A glutamate on a target helix lay between two of the binder's arginines, with a run of leucines just beyond it. The target was a Lon N-terminal domain-containing protein from Candidatus Marinimicrobia, possibly a single domain of it, and the binder was a nanobody. Every structure here was modeled, so read each effect on binding as a prediction rather than a measurement.

Target: MESGVPLDQPLEAFSGFAPVFPLPSLTLFPETQAVFHIFEPRYREMLASVMNGEKLIAFALLRPGYEEEYYGNPAIYEMGCLGRILSEEKQENGESRIIVEGLARVGLGELVKELPFRVAKVKILPEKDRHVEFEDLHHTLIQKLTYLAKISEERINLNYLFDPGTKFVTLVNMIAKHLPLKPRDHYNLLREDSIQTRAERVIWHLDDHIETMELLKQAGPLLPNPQFFN

Starting nanobody: QVQLVETGGGLVQAGGSLRLSCAASGNISRIRVMGWFRQAPGKQRELVAAISSKGIAIYADSVKGRFTISRDNTKGSVYLQMNSLKPEDTAVYYCAALVRARGGTSTAYWGRGTQVTVSS

Backbone model:
């Protein structure tokens, strides 16, 4: 698998504007990939628009209570992840599956369009130590994932995380996106500017998850457990 | 050492609700994870829900959306709110707690269980 490394340089010729795709849970981090199902008419129109242009979407987390305003302009958090569409599979019913690569964190600013979908001015947000390999933390993350795989009854399917060419930032963000956290906690990981600090917080959450899996292991043979890392 | 006592089981009609409680005694400050497991006659035990000291919960697919786990870390108590109960939920429900000793060893402790019976 090709590494999910985002661009090290600012996007050249980027307009500075992107349509906003609101999410009830945050599933895209920089240097990660995610699959999205586009089925609502307004977002199918958004997809058609971006496929003719920059192929960029700003993914943002919905604030609590969004259900009351879902078909309007539900409130979103001020930071999101800018994603590039890598591929689109259009289905007979007009819906699409898209594979998206997270490029960078973005601040979501002034809306320049609200219908049929929002378009915002976006600002690329830098990350401290993005290119630094923190050898001890890297080792610690791999050790914890290995232990989790050992105590889990289900296979952990993150083969590229054990690839020796995987960058530290990629490892941290892949673990962050897969952790079973409340949406606000995922957002707080994304908004953490320091990759070192983000990694330390990921370790804190990973240890918490490992403890849960240890209880399940000591329960003995069980019916199938939830699979966490696929 | 930790002892766990379940309460709140009983007989309920399908579509009804029950709330299970489990109280821990002993060294409750070292409890890391609490959970509910169930075992129907002739079946293997299965996870229902577990919740960490940080409030992160997981659920079996069969109960998602119907059951809610919560805990009170200061009391060492865990609760299971069971809504929209089905005859398939009939089982003995066990409380469990994962405790970490000073040496770092983790040990699970179990309650005696409480019967939940859902009639059609």
């Amino acid at each position: 698998m090709e590494s999910g490394v985002p661009l090290d340089q600012p996007l050249e010729a980027f307009s500075g504007f992107a349509p906003v795709f609101p999410l009830p849970s945050l599933t895209l981090f920089p240097e990660t990939q995610a699959v999205f199902h586009i089925f609502e008419p307004r977002y199918r129109e958004m997809l058609a628009s971006v496929m003719n242009g920059e192929k960029l979407i700003a993914f943002a987390l919905l604030r609590p209570g969004y259900e009351e305003e879902y078909y309007g302009n539900p409130a979103i958090y001020e930071m999101g992840c800018l994603g590039r569409i890598l591929s689109e599979e259009k289905q007979e019913n007009g819906e699409s599956r898209i594979i998206v690569e997270g490029l960078a964190r973005v601040g979501l600013g002034e809306l320049v369009k609200e219908l049929p979908f929002r378009v915002a001015k976006v600002k690329i947000l830098p990350e401290k130590d993005r290119h630094v390999e923190f050898e001890d933390l890297h080792h610690t993350l791999i050790q914890k994932l290995t232990y989790l795989a050992k105590i889990s009854e289900e296979r952990i399917n993150l083969n590229y995380l054990f690839d020796p060419g995987t960058k530290f930032v990629t490892l941290v963000n892949m673990i962050a996106k897969h952790l079973p956290l409340k949406p606000r906690d995922h957002y707080n990981l994304l908004r953490e500017d320091s990759i070192q600090t983000r990694a330390e917080r990921v370790i804190w959450h990973l240890d918490d998850h490992i403890e849960t899996m240890e209880l399940l292991k000591q329960a003995g043979p069980l019916l199938p457990n939830p699979q966490f890392f696929n | 050492q930790v002892q766990l006592v379940e309460t709140g089981g009983g007989l309920v009609q399908a579509g009804g609700s029950l709330r299970l409680s489990c109280a821990a005694s002993g060294n409750i400050s070292r409890i890391r994870v609490m959970g509910w497991f169930r075992q129907a006659p002739g079946k293997q035990r299965e996870l229902v829900a577990a919740i960490s000291s940080k409030g992160i919960a997981i659920y079996a697919d069969s109960v998602k959306g119907r059951f809610t786990i919560s805990r009170d870390n200061t009391k060492g108590s865990v609760y299971l709110q069971m809504n929209s109960l089905k005859p398939e939920d009939t089982a003995v429900y066990y409380c469990a707690a994962l405790v970490r000793a000073r040496g770092g060893t983790s040990t699970a402790y179990w309650g005696r269980g409480t019967q939940v019976t859902v009639s059609s």

Numbering runs sequentially along each chain, not by an antibody scheme. That glutamate, the target's Glu211, met Arg32 of CDR1 and Arg100 of CDR3. CDR2 faced the target's Trp204 and Asp208, while nonpolar framework side chains covered its Leu215, Leu216 and Ala219. Each mutant was built on, and compared with, the best design so far, called the reference.

The first mutation, V33P, changed a CDR1 valine that rested against the target's Glu211, Thr212 and Leu215. Benchmarked against the starting design, the mutant ranked higher for predicted binding and became the reference. Pro33 touched the same residues, so the contacts alone did not explain the gain. Proline restricts the backbone and may have steadied the loop in a shape that suited the helix.

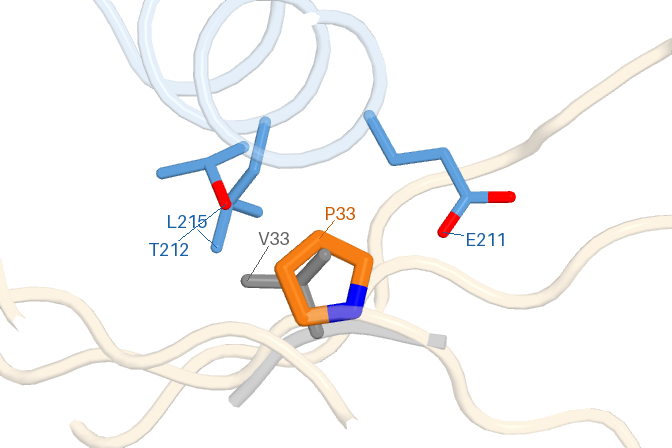
V33P beside the target's Glu211, Thr212 and Leu215, with the old side chain gray, the new one orange and target residues blue. Each close-up shows one of several predicted models, with close polar atoms joined by dashes; some don't hold up in repeat predictions, and the text doesn't count them.

G55P in CDR2 and T107V in CDR3 replaced residues that only grazed the target's Lys182 and Gln218, respectively. The pair left the nanobody a much weaker predicted binder. Neither new residue held a steady contact, the nanobody shifted, and despite new contacts elsewhere, its Lys54 and Arg100 lost their salt bridges to the target's Asp208 and Glu211. Proline cannot adopt many of glycine's backbone shapes and may have distorted CDR2, though T107V could also have contributed.

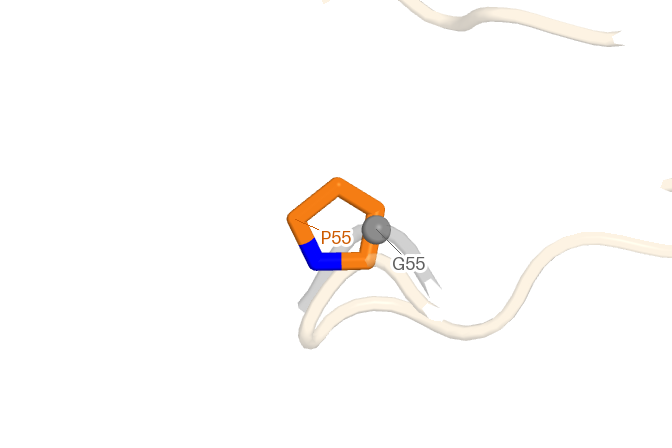
G55P, with the old binder laid onto the new pose and no target residue near enough to draw.

I56V and I58V each trimmed a methyl group from CDR2, where Ile56 had touched the target's Leu181 and Ile58 its Thr212. In terms of predicted binding, this was a large step backward. Val58 still met Thr212, but Val56 lay against the target's Asp208 in a shifted pose, and CDR3 lost a salt bridge to Glu211 and a hydrogen bond to Gln218. The shorter side chains may have seated the nanobody less well.

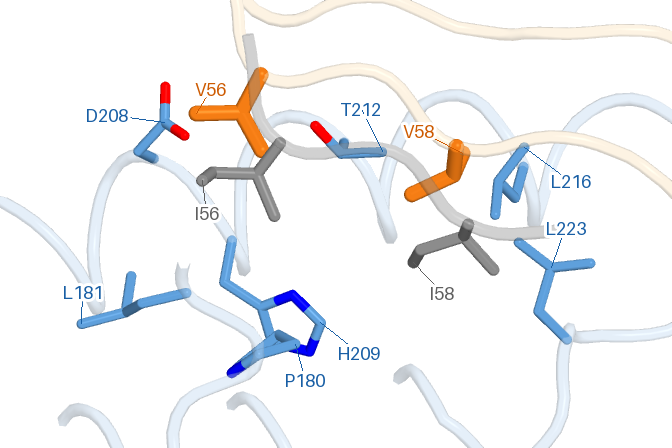
I56V and I58V among target residues including Leu181, Asp208 and Thr212.

P33H replaced the proline lying on the target's Glu211, Thr212 and Leu215, and K54Y replaced a CDR2 lysine that leaned on its Trp204 and paired with Asp208. Against the reference, this mutant ranked far lower for predicted binding. No reliable pose emerged. Either ring might have crowded the helix, but their effects could not be separated.

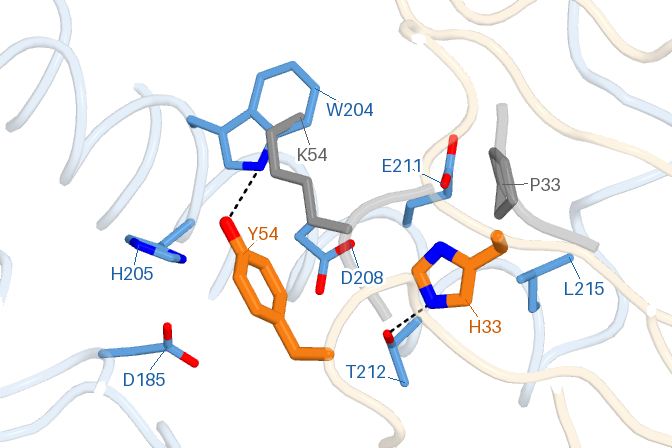
P33H and K54Y with target residues including Trp204, Asp208, Glu211 and Leu215.

R32H altered the CDR1 arginine that formed a salt bridge with the target's Glu211 in the reference. This single mutation left a far weaker binder in the prediction, with no dependable placement on the target. Histidine is shorter and mostly uncharged at neutral pH, so it probably supplied neither the reach nor the charge for that pairing.

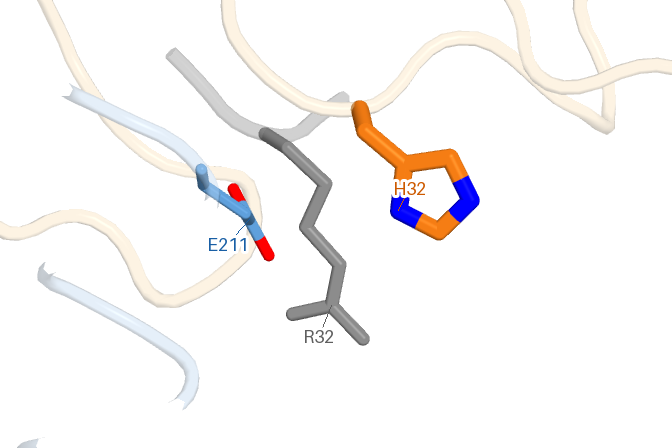
R32H beside the target's Glu211.

P33L and L98V changed two binder residues that shared the target's Leu215, with Pro33 also touching Glu211 and Thr212, and Leu98 of CDR3 touching Glu214. For predicted binding, the pair was a major setback. The pose was too uncertain to yield contacts. Enlarging one side chain while shortening the other may have spoiled the fit around Leu215.

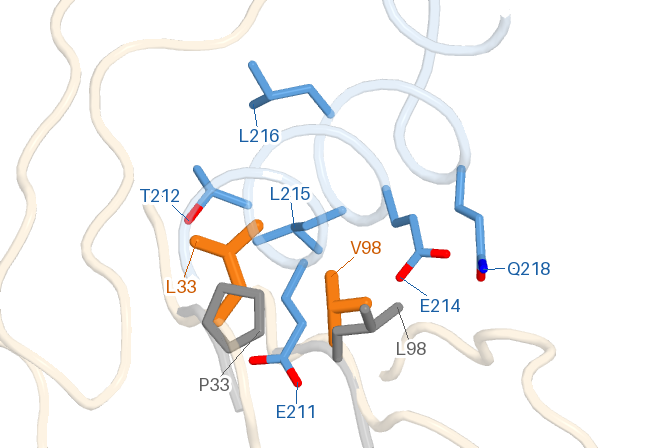
P33L and L98V laid onto the earlier design's pose, near target residues including Glu211, Glu214 and Leu215.

I56R put a charge where the binder's isoleucine had met the target's Leu181, and A97V enlarged a CDR3 alanine that brushed Leu215. The mutant ranked far below the reference for predicted binding. Arg56 made a salt bridge to the target's Asp208 and a hydrogen bond to Thr212, while Val97 had no lasting contact. Meanwhile, the binder's Arg32 and Lys54 lost their salt bridges, suggesting that the new polar contacts came at the expense of existing ones.

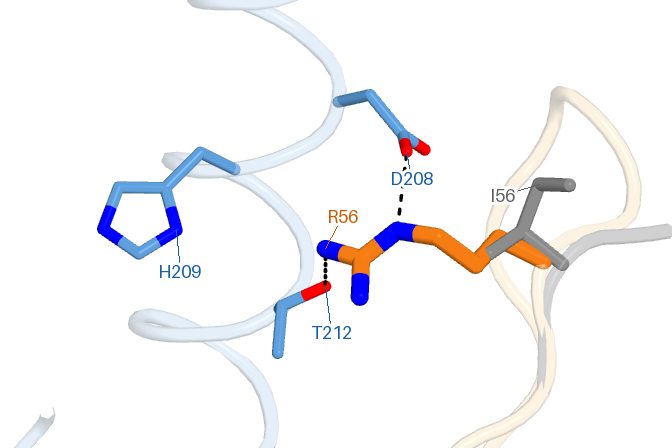
I56R near the target's Asp208, His209 and Thr212, with the old binder laid onto the new pose.

P33I and K54L replaced the proline on the target's Glu211, Thr212 and Leu215 and the lysine on its Trp204 and Asp208. Together they were predicted to make a much weaker binder. No trustworthy pose was found. A bulkier residue and a freer backbone in CDR1 offered one possible reason, although neither mutation was isolated.

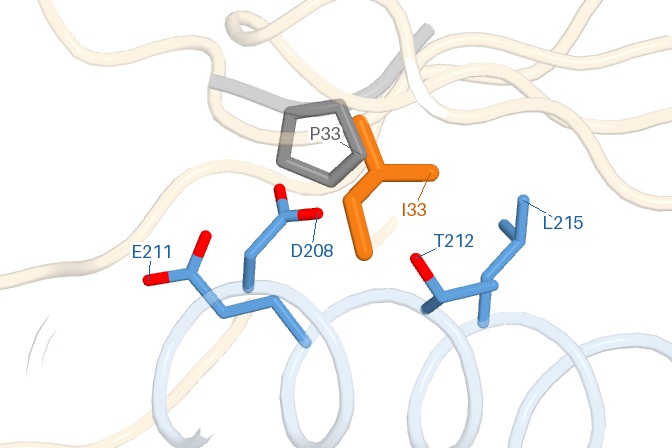
P33I with the target's Asp208, Glu211, Thr212 and Leu215.

I58Y placed an aromatic ring where the CDR2 isoleucine had touched the target's Thr212. In terms of predicted binding, it was neither a clear gain nor a clear loss, and the reference stayed. Tyr58 hydrogen-bonded to the target's His209 and lay against His209, Thr212 and Met213. Elsewhere, the binder's Ala108 lost its backbone hydrogen bond to the target's Gln218, so gains and losses may have canceled.

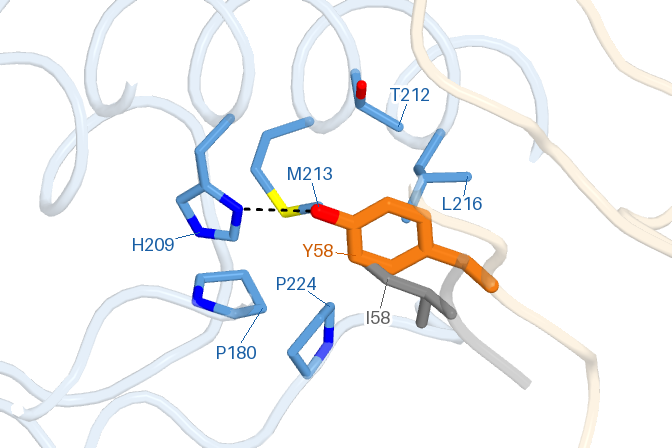
I58Y among target residues including His209, Thr212 and Met213.

P33V with K54L restored the original valine where proline had met the target's Glu211, Thr212 and Leu215, and removed the lysine paired with its Asp208. Compared with the reference, the mutant ranked far lower for computed binding and could not be placed with confidence. Losing the proline plausibly contributed, given the earlier result for V33P alone, but the leucine's share was unresolved.

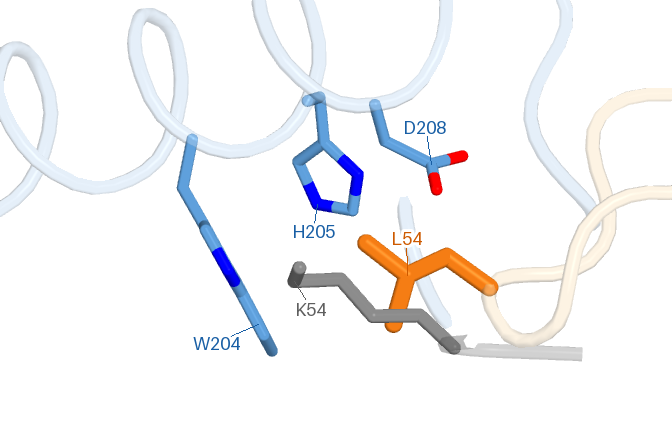
K54L beside the target's Trp204, His205 and Asp208.

A50S changed a CDR2 alanine that skimmed the target's Thr212 and Leu216, and L98M changed the leucine on its Glu214 and Leu215. These mutations left the nanobody a weaker predicted binder. Ser50 made only glancing contacts, while Met98 kept Leu215 but traded Glu214 for Gln218. The pose moved, and the binder lost Lys54's salt bridge and Ala108's hydrogen bond. Flexible methionine may have located CDR3 less precisely than branched leucine, though the serine could also have mattered.

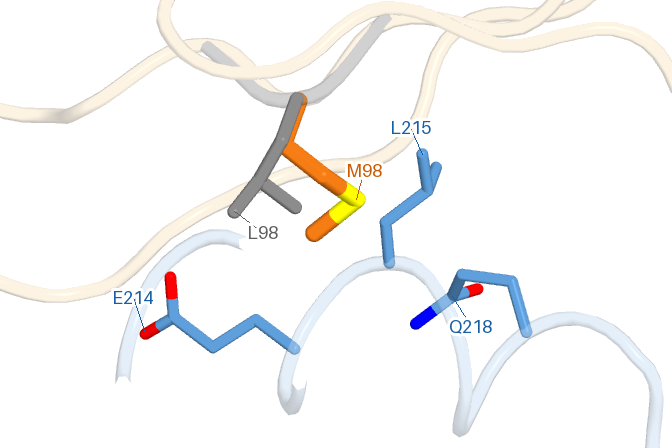
L98M near the target's Glu214, Leu215 and Gln218, with the old binder laid onto the new pose.

M34L swapped a CDR1 methionine that scarcely reached the target's Leu215. For modeled binding, it was a long step back from the reference, and no convincing pose remained. So slight a contact did not explain the loss. This position usually points into a nanobody's core, so leucine may have altered the support beneath CDR1.

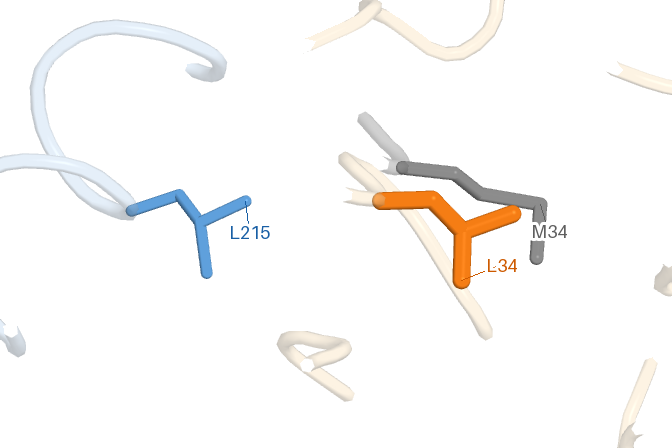
M34L beside the target's Leu215.

K54L and I58L put leucines at two CDR2 positions, where lysine had engaged the target's Trp204 and Asp208 and isoleucine its Thr212. Benchmarked against the reference, the mutant ranked higher for predicted binding, and both mutations were carried forward. Leu54 stayed against Trp204 and Asp208 without a salt bridge, while Leu58 lightly touched the target's Met213 and Leu216. Leucine may have suited the tryptophan's nonpolar face, and an exposed salt bridge often adds little, but neither mutation could be credited alone. Unlike the earlier K54L mutants, this one retained Pro33.

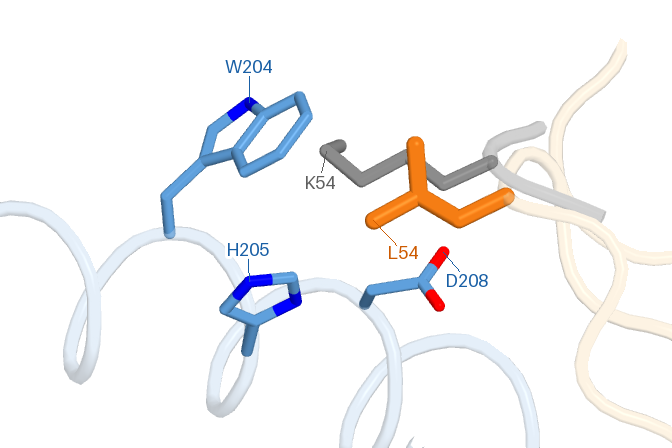
K54L with the target's Trp204, His205 and Asp208.

R32Y replaced the arginine paired with the target's Glu211, and S52R replaced a CDR2 serine hydrogen-bonded to its Asp208. The result was predicted to be a far weaker binder, with no reliable pose. Losing the charge at binder position 32 was a plausible cause, as with R32H, and arginine may also have been too large for the serine's place.

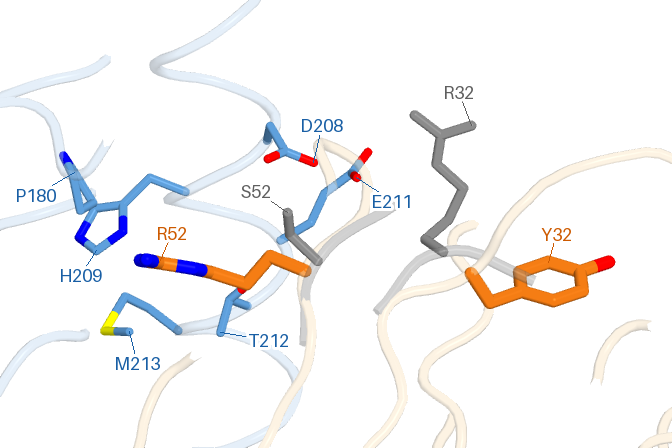
R32Y and S52R laid onto the earlier design's pose, near target residues including Asp208, Glu211 and Thr212.

The best design overall carried V33P, K54L and I58L. It ranked far above the start for predicted binding, and its interface was modeled with confidence.

Final nanobody: QVQLVETGGGLVQAGGSLRLSCAASGNISRIRPMGWFRQAPGKQRELVAAISSLGIALYADSVKGRFTISRDNTKGSVYLQMNSLKPEDTAVYYCAALVRARGGTSTAYWGRGTQVTVSS

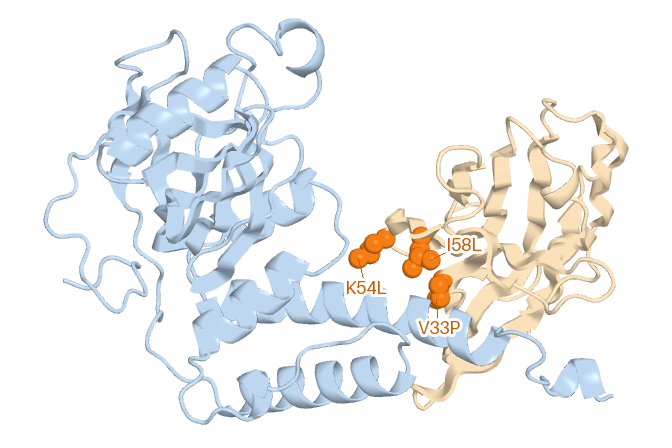
The whole final complex, with the target pale blue, the binder pale orange and the side chains changed by V33P, K54L and I58L as orange spheres.

The predictions favored a binder that met the helix's acidic residues with long, positive side chains, Arg32 at the target's Glu211 and Arg100 at Glu211 and Glu214, and with a small hydrogen-bonding Ser52 at Asp208. They favored rigid Pro33 and branched Leu98 around the target's Leu215, Ile56 against its Pro180 to Lys182 loop, and nonpolar Leu54 on Trp204 when accompanied by Leu58. The backbone of the binder's Ser106 and Ala108 held the target's Gln218, while framework Phe37, Leu47 and Trp110 covered its Leu216 and Ala219.

They argued against removing Arg32's charge or changing Met34 to leucine and, less directly because the mutations came in pairs, against replacing the binder's Pro33, Gly55, Ile56 or Leu98. Added contacts brought no predicted benefit when the established links to the target's Glu211 or Gln218 were lost along the way.